# Minibinder design against a SUF system regulator

The target is the SUF system Fe-S cluster assembly regulator from Gammaproteobacteria.

Target sequence: MRITRETDYALLVLTKLAVREEKLSASALAEICELNVSLVSKVLKLLVKAELLTSTRGIYGGYQLQRDPEEITLLEVIEAIEGPVAVNACNDMENPCDKAIVCTLAPHWRVINHKLYESFSEVTLKSLLGSAQDLRKLVE

Starting binder: SRAEEDDANLERVLRFMRRHFGMEASEEFKASVRRLDRQGDYEAAGKLIVRTFLDFLAERAEELRAQ

Structure prediction before any mutation:
Amino acid sequence: MRITRETDYALLVLTKLAVREEKLSASALAEICELNVSLVSKVLKLLVKAELLTSTRGIYGGYQLQRDPEEITLLEVIEAIEGPVAVNACNDMENPCDKAIVCTLAPHWRVINHKLYESFSEVTLKSLLGSAQDLRKLVE
Amino acid sequence: SRAEEDDANLERVLRFMRRHFGMEASEEFKASVRRLDRQGDYEAAGKLIVRTFLDFLAERAEELRAQ
Repeated sequence: MRITRETDYALLVLTKLAVREEKLSASALAEICELNVSLVSKVLKLLVKAELLTSTRGIYGGYQLQRDPEEITLLEVIEAIEGPVAVNACNDMENPCDKAIVCTLAPHWRVINHKLYESFSEVTLKSLLGSAQDLRKLVE
Repeated sequence: SRAEEDDANLERVLRFMRRHFGMEASEEFKASVRRLDRQGDYEAAGKLIVRTFLDFLAERAEELRAQ
């Protein structure tokens, strides 16, 4: 299954920082993740802007997690990359309906949309680092 | 029609998942969701979508840990 979106790259970068528990440069992260450094730098800027990472300048500088992995939700990562996610379509939104997960013209799709939003909010960076079985239990 | 609207909503969800996570939905999965939706079992349809997403994430998480 190939991920081609910046959100997947963000998850990869975040998991490497969480596992290594150290400050890493954009170049080091690009090498570790086997990604283009320009792409990694773009993702890192978005993650710093969203306050998921801290950036320090200088020869001893780099990027590191600003919060514990258990405090970083999948929803926050998605929003850092794509901007606010309009899970409820077409209501009081600055975003176009095409960014909404599901249009609300069919009321029963609001139930499905809500379950997706809950899942994004319950999955954390720590959950992703845990066992596959633990992750699957979040649906139950 | 309602059926056409529901199919469009499913395609929007799948487009979102592909866009953000690269998750490709099988025709078998899509048929299962449509069947549950036509039967009015919306809770089961929603659970199937979320479970499929979490199964995909679990596979991706294993790949991330192996690197």

All structures and binding outcomes here are computed predictions, not experimental measurements.

## Trial 1: Asn9Met

Asn9Met, in binder helix 1, scores level with the starting design, which remains the current lead. Asparagine lies against target Val102 and Trp109; methionine keeps Trp109 and trades Val102 for Leu105. Elsewhere, binder His20 loses its hydrogen bond to target Glu82 while binder Phe21 reaches target Phe120, so gains and losses may cancel.

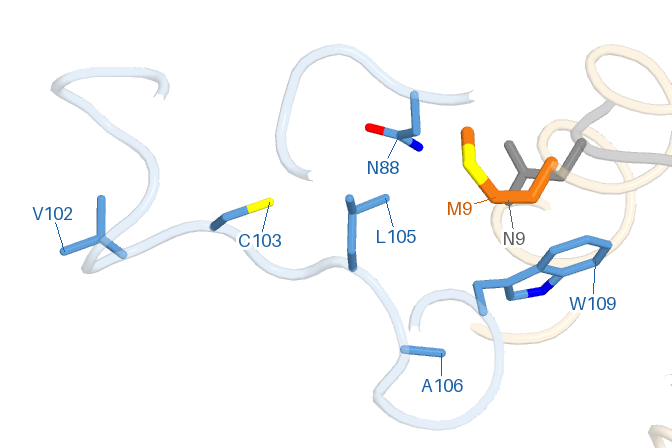
Asn9Met, with the old side chain gray, the new one orange, and target residues including Val102, Leu105 and Trp109 blue. Here and below, any dashes link polar atoms that lie close in one sampled model; the discussion ignores those that don't recur across predictions.

## Trial 2: Gln67Trp

Gln67Trp, at the binder's C-terminus, makes no clear difference in the prediction and is not kept. The backbone hydrogen bond to target Lys16 persists, and the indole ring adds contact with target Leu12. Packing lost at binder Asn9 and Ile49 may offset that addition.

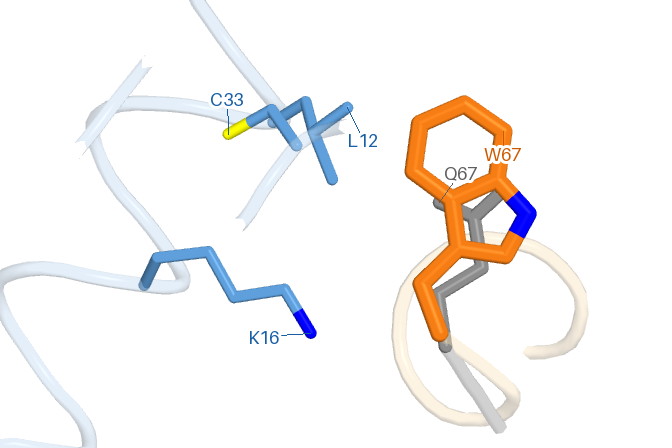
Gln67Trp beside target Leu12, Lys16 and Cys33.

## Trial 3: Leu64Trp

Leu64Trp, in binder helix 3, comes out ahead in the prediction and becomes the current lead. Leucine rests on target Leu12, whereas tryptophan spreads across target Asp8, Leu11, Leu12 and Leu128, retaining the backbone hydrogen bond to Lys16. The broad ring probably covers this leucine-rich surface more fully, shielding more of it from water.

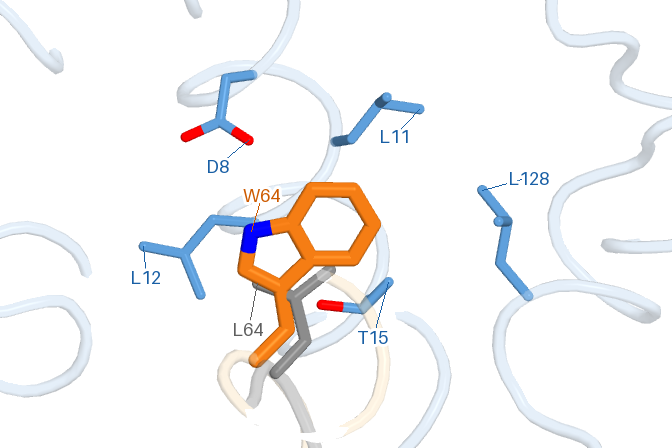
Leu64Trp among target Asp8, Leu11, Leu12 and Leu128.

## Trial 4: Arg65Ser

With Arg65Ser in helix 3, the design ties with the current lead in the prediction, and arginine stays. Arginine donates hydrogen bonds to the backbone of target Leu128 and Gly130, while serine finds no lasting partner. Either those bonds contribute little, or a new contact between binder Trp64 and target Thr15 compensates.

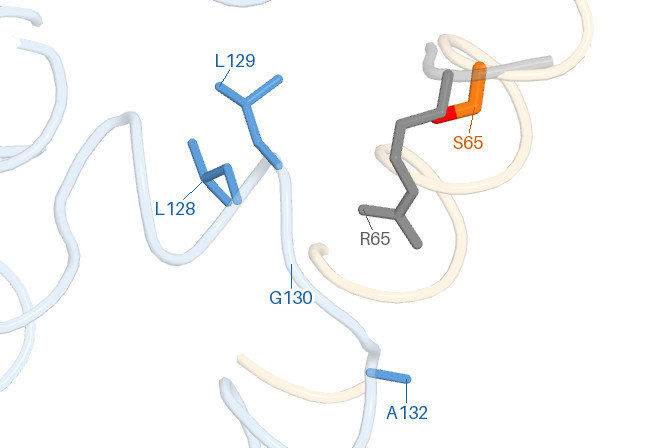
Arg65Ser near target Leu128, Leu129 and Gly130.

## Trial 5: Trp64Arg

Trp64Arg gives a poorer predicted binder, so tryptophan is retained. Arginine forms a salt bridge with target Asp8 and still meets Leu12, but gives up target Leu11 and Leu128. Leucine lacks those same contacts, which suggests that broad nonpolar coverage is worth more here than a charge pair.

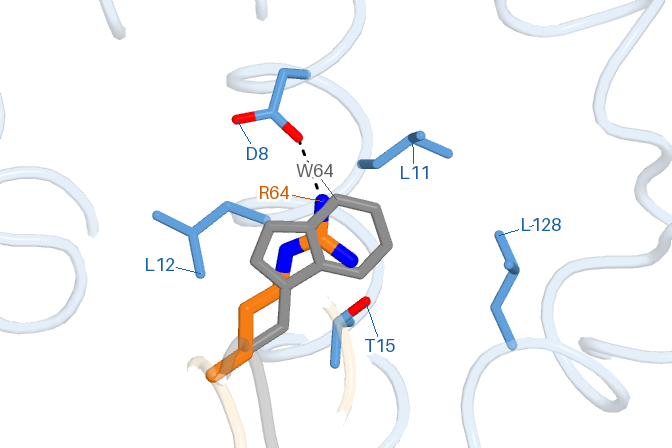
Trp64Arg with target Asp8, Leu11, Leu12 and Leu128.

## Trial 6: Phe16Val

Phe16Val, in helix 1, scores far below the current lead and is dropped. Phenylalanine spans target Ile78, Ile101 and Phe120; of these, valine reaches only Ile101. The binder shifts, and its Arg2 and Asp6 lose contacts with target His108. Valine is hydrophobic but seems too short to seat the helix in the same way.

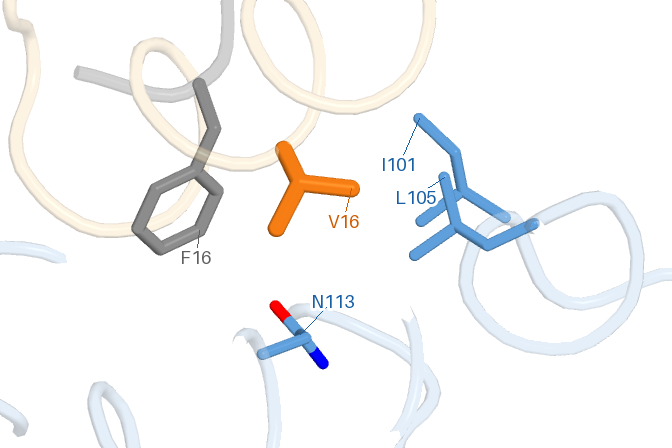
Phe16Val near target Ile101, Leu105 and Asn113, with the old binder overlaid on the new pose.

## Trial 7: Met17Phe/His20Gln

Met17Phe/His20Gln, both in helix 1, yields a better predicted binder, and the pair is carried forward. Methionine touches target Phe120, and phenylalanine extends that contact to Leu116. Glutamine reproduces the interactions of histidine, including hydrogen bonds to target Thr7 and Glu82 and a backbone link to Asp8. Fuller hydrophobic packing is a plausible cause, but neither replacement is tested alone, so neither can take the credit.

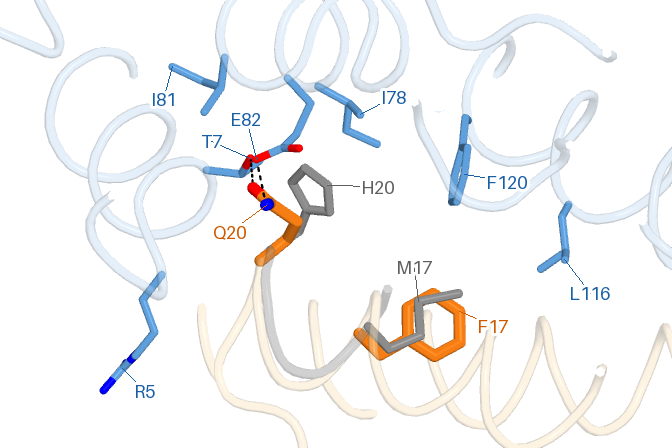
Met17Phe/His20Gln with target Thr7, Glu82, Leu116 and Phe120.

## Trial 8: Glu43Asp

The prediction is essentially unchanged by Glu43Asp, in helix 3, and the current lead stands. Both acids lie against target Lys115 and form a salt bridge with it. The flexible lysine can presumably accommodate either side-chain length.

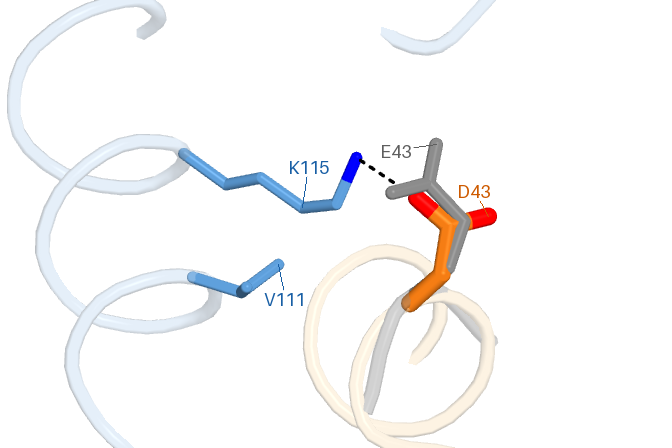
Glu43Asp beside target Val111 and Lys115.

## Trial 9: Phe21Tyr/Arg60Tyr

Phe21Tyr/Arg60Tyr, in helices 1 and 3, comes out far behind in the prediction and is discarded. In the current lead, Phe21 nestles among target Thr7, Leu11, Leu74 and Ile78, and binder Arg60 forms a salt bridge with target Asp8. The variant cannot be placed reliably on the target, so its contacts are unknown. A hydroxyl in a mostly nonpolar pocket, removal of the charge pair, or both could be responsible.

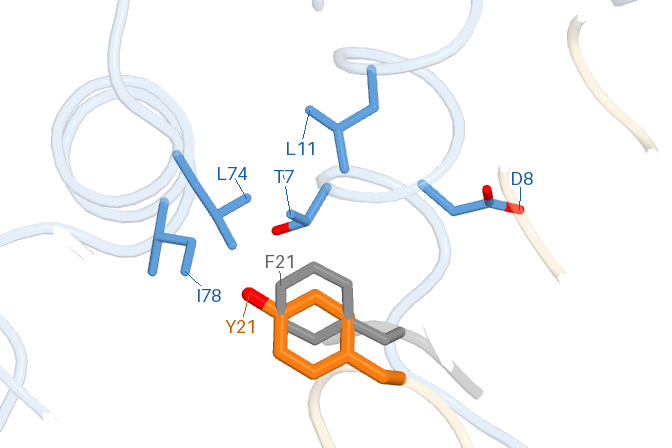
Phe21Tyr with target Thr7, Leu11, Leu74 and Ile78.

## Trial 10: Arg18Ile

Arg18Ile, in helix 1, makes a much poorer predicted binder and is not adopted. Arginine only grazes target Arg5, and isoleucine has no persistent target contact, so the local contacts do not explain so large an effect. Nearby, binder Arg19 and Gln20 lose their backbone hydrogen bonds to target Arg5 and Asp8, hinting at an indirect disturbance of this end of the helix.

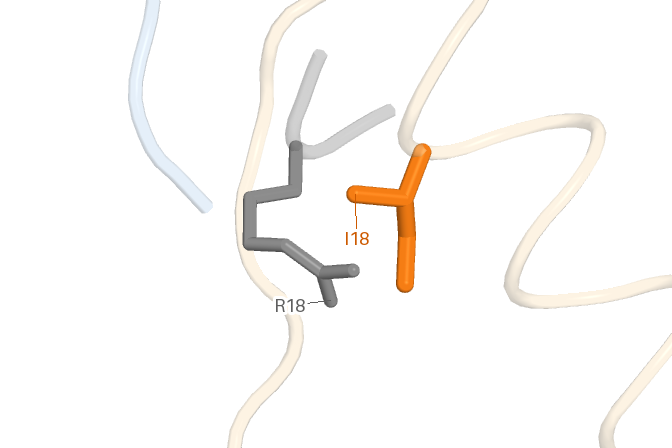
Arg18Ile, with the old binder overlaid on the new pose and no target residue close enough to draw.

## Trial 11: Lys47Arg

Lys47Arg, in helix 3, scores about the same as the current lead, which keeps its lysine. Contact with target Val139 gives way to a position near the positive charge of target Lys115. Neither the lost packing nor the possible repulsion appears to matter much.

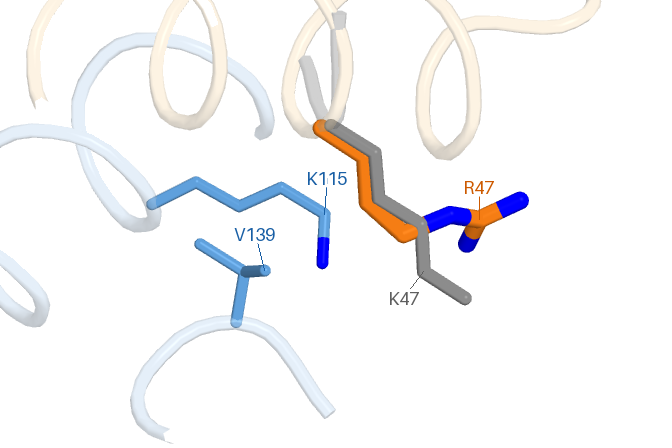
Lys47Arg near target Lys115 and Val139.

## Trial 12: Ile49Glu

Ile49Glu, also in helix 3, falls behind in the prediction and is set aside. Isoleucine brushes target Ile112 and Leu116, and glutamate makes similarly faint contact with these and Trp109. The contacts change too little to explain the result. A carboxylate may be costly in these nonpolar surroundings, or may disturb the binder's own core.

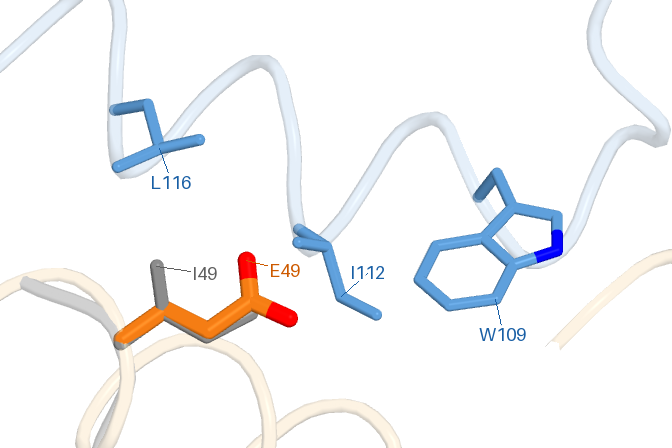
Ile49Glu with target Trp109, Ile112 and Leu116.

## Trial 13: Arg19Met

Predicted binding holds steady with Arg19Met, in helix 1, and the replacement is not kept. Arginine lies against the like-charged target Arg2, whereas methionine meets target Thr4. Both preserve the backbone hydrogen bond to target Arg5, which may matter more than the choice of side chain.

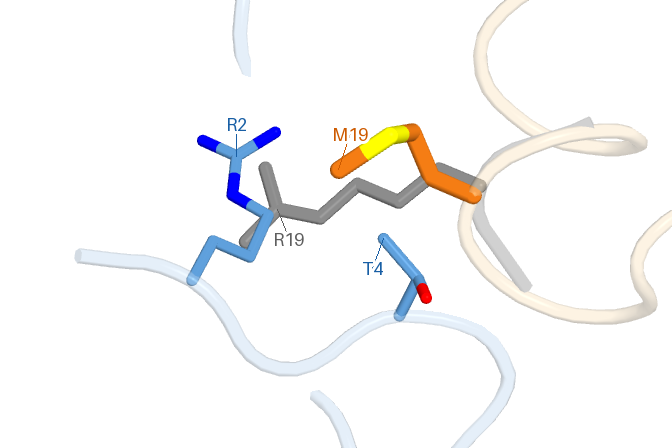
Arg19Met beside target Arg2 and Thr4.

## Trial 14: Asn9Val/Lys47Ile

Asn9Val/Lys47Ile scores below the current lead, and neither replacement goes forward. Valine keeps target Trp109 and exchanges Leu105 for Val102. Isoleucine only skims target Lys115 and Val139, where lysine rests against Val139. Binder Phe17 also loses contact with target Phe120, although packing is gained elsewhere. The cost cannot be assigned to either position.

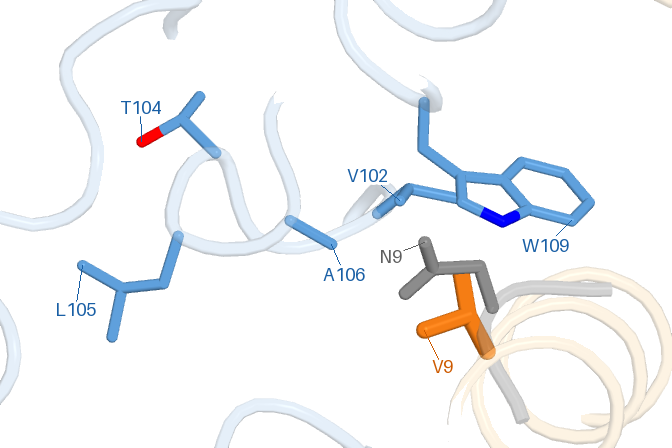
Asn9Val among target Val102, Leu105 and Trp109.

## Trial 15: Asn9Ile/Gln20Asn

The Asn9Ile/Gln20Asn variant is a poorer predicted binder, leaving the current lead in place. Isoleucine stays on target Trp109 and meets Ala106 instead of Leu105. Asparagine at binder position 20 keeps the hydrogen bond to target Thr7 but loses the one to Glu82. The shorter amide may lack reach, though a β-branched residue at position 9, generally less favorable in a helix, could also contribute.

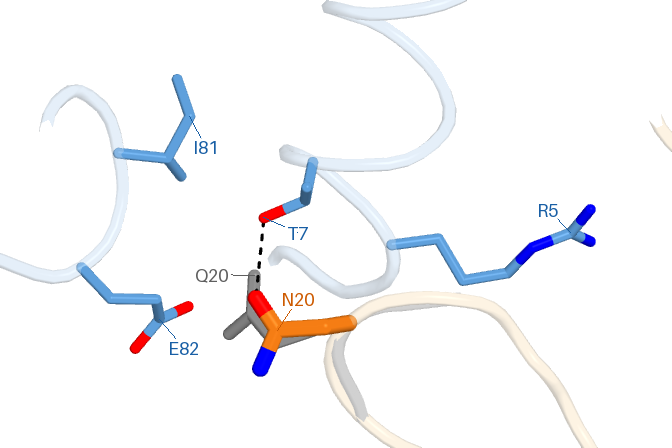
Gln20Asn with target Arg5, Thr7, Ile81 and Glu82.

## Trial 16: Arg18Glu

Arg18Glu lands far behind in the prediction and is rejected. The faint contact with target Arg5 disappears, binder Phe16 loses target Ile78 and Phe120, and binder Asp6 loses its hydrogen bond to target His108. Since nonpolar and acidic replacements both fare badly, arginine may support the binder's own shape or charge balance, a role its target contacts do not reveal.

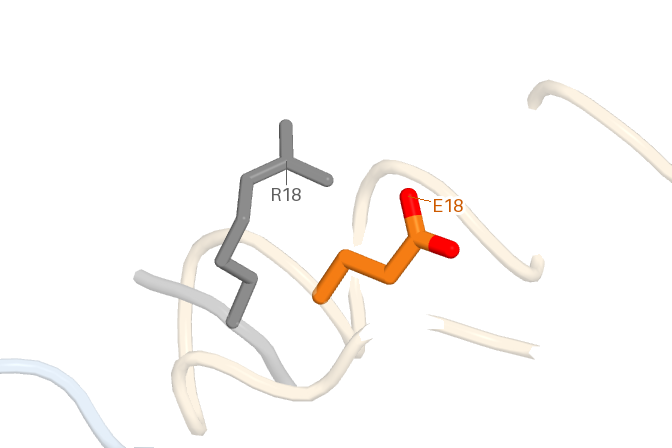
Arg18Glu, with no target residue near enough to be shown.

## Trial 17: Phe53Ile

Phe53Ile, in helix 3, scores below the current lead, so phenylalanine stays. The ring bridges target Leu74 and Phe120, while isoleucine retains only Phe120. Binder Phe16 also parts from target Phe120. New contacts elsewhere along helix 3 apparently do not make up for a less completely filled hydrophobic site.

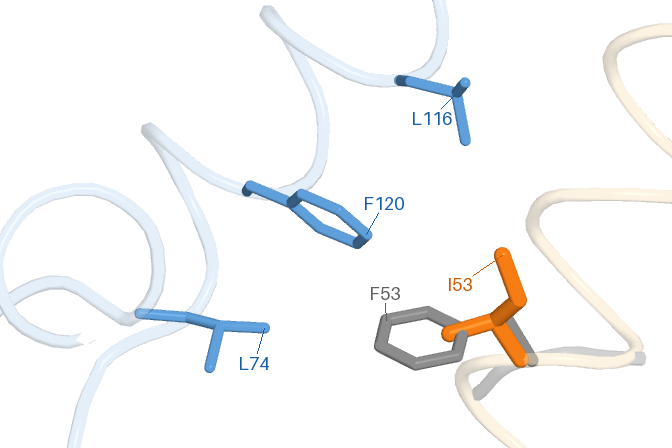
Phe53Ile among target Leu74, Leu116 and Phe120.

## Trial 18: Phe53Ser

Phe53Ser produces a far poorer predicted binder and is dropped. In place of the ring's packing against target Leu74 and Phe120, serine makes only glancing contact with target Met1, Leu116 and Phe120. The binder moves, losing contacts at its Asp6, Asn9 and Phe16. The order of phenylalanine, then isoleucine, then serine suggests that this site rewards nonpolar bulk.

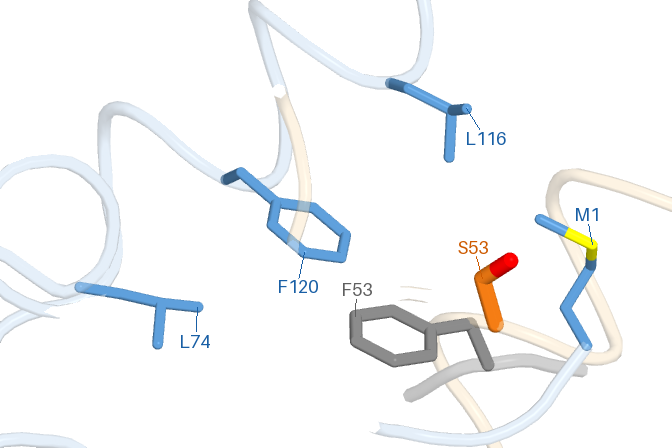
Phe53Ser with target Met1, Leu74, Leu116 and Phe120.

## Trial 19: Asp37Leu

Asp37Leu, in helix 2, scores above the current lead and is carried forward. Aspartate accepts a hydrogen bond from target Trp109, whereas leucine lies against the ring. Binder Asp6 also hydrogen-bonds to that tryptophan, so nonpolar cover may be more useful here than another carboxylate that must shed water.

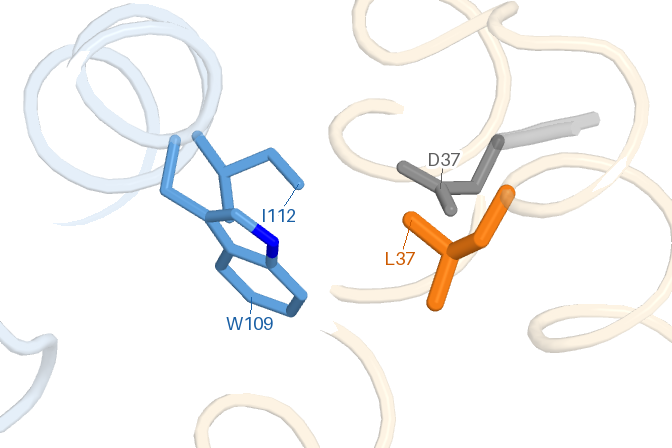
Asp37Leu beside target Trp109 and Ile112.

## Final design

The best design overall comes from trial 19 and carries Met17Phe/His20Gln/Asp37Leu/Leu64Trp. It comes out far ahead of the starting binder in the prediction, with a confidently modelled interface.

Final binder: SRAEEDDANLERVLRFFRRQFGMEASEEFKASVRRLLRQGDYEAAGKLIVRTFLDFLAERAEEWRAQ

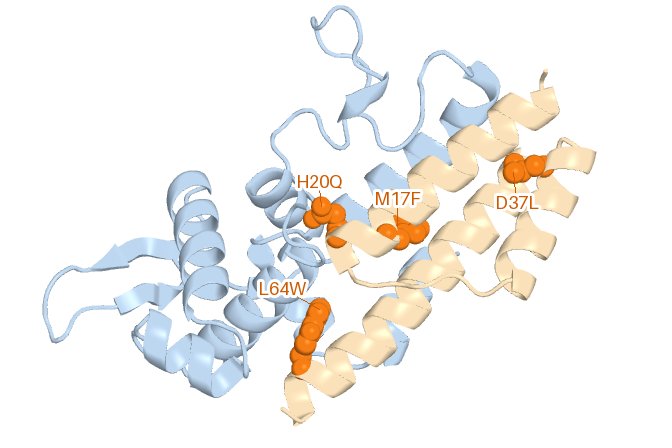
The final complex, with the target pale blue, the binder pale orange, and side chains that differ from the start as orange spheres.

## What this target wants from a binder

The predictions favor large hydrophobic side chains on binder helices 1 and 3. The clearest cases are Phe16 against target Ile78, Ile101 and Phe120; Phe53 against target Leu74 and Phe120; and Trp64 across target Leu11, Leu12 and Leu128. On helix 2, leucine is favored over aspartate at position 37, beside target Trp109. Binder Phe17 and Phe21 extend the hydrophobic face, though the evidence for each comes from paired replacements.

Around this face, the favored design keeps polar partners: binder Gln20 for target Thr7 and Glu82, binder Asp6 for target His108 and Trp109, and binder Arg60 for target Asp8. None of these is tested alone. The predictions also strongly favor keeping binder Arg18, despite its minimal target contact.

Binder positions 9, 19, 43, 47, 65 and 67 tolerate the single replacements tried, without predicted gain. The predictions argue against shrinking the aromatic residues at 16 and 53, placing glutamate at 49 or arginine at 64, and combining tyrosines at 21 and 60. They also disfavor the pairs Asn9Val/Lys47Ile and Asn9Ile/Gln20Asn.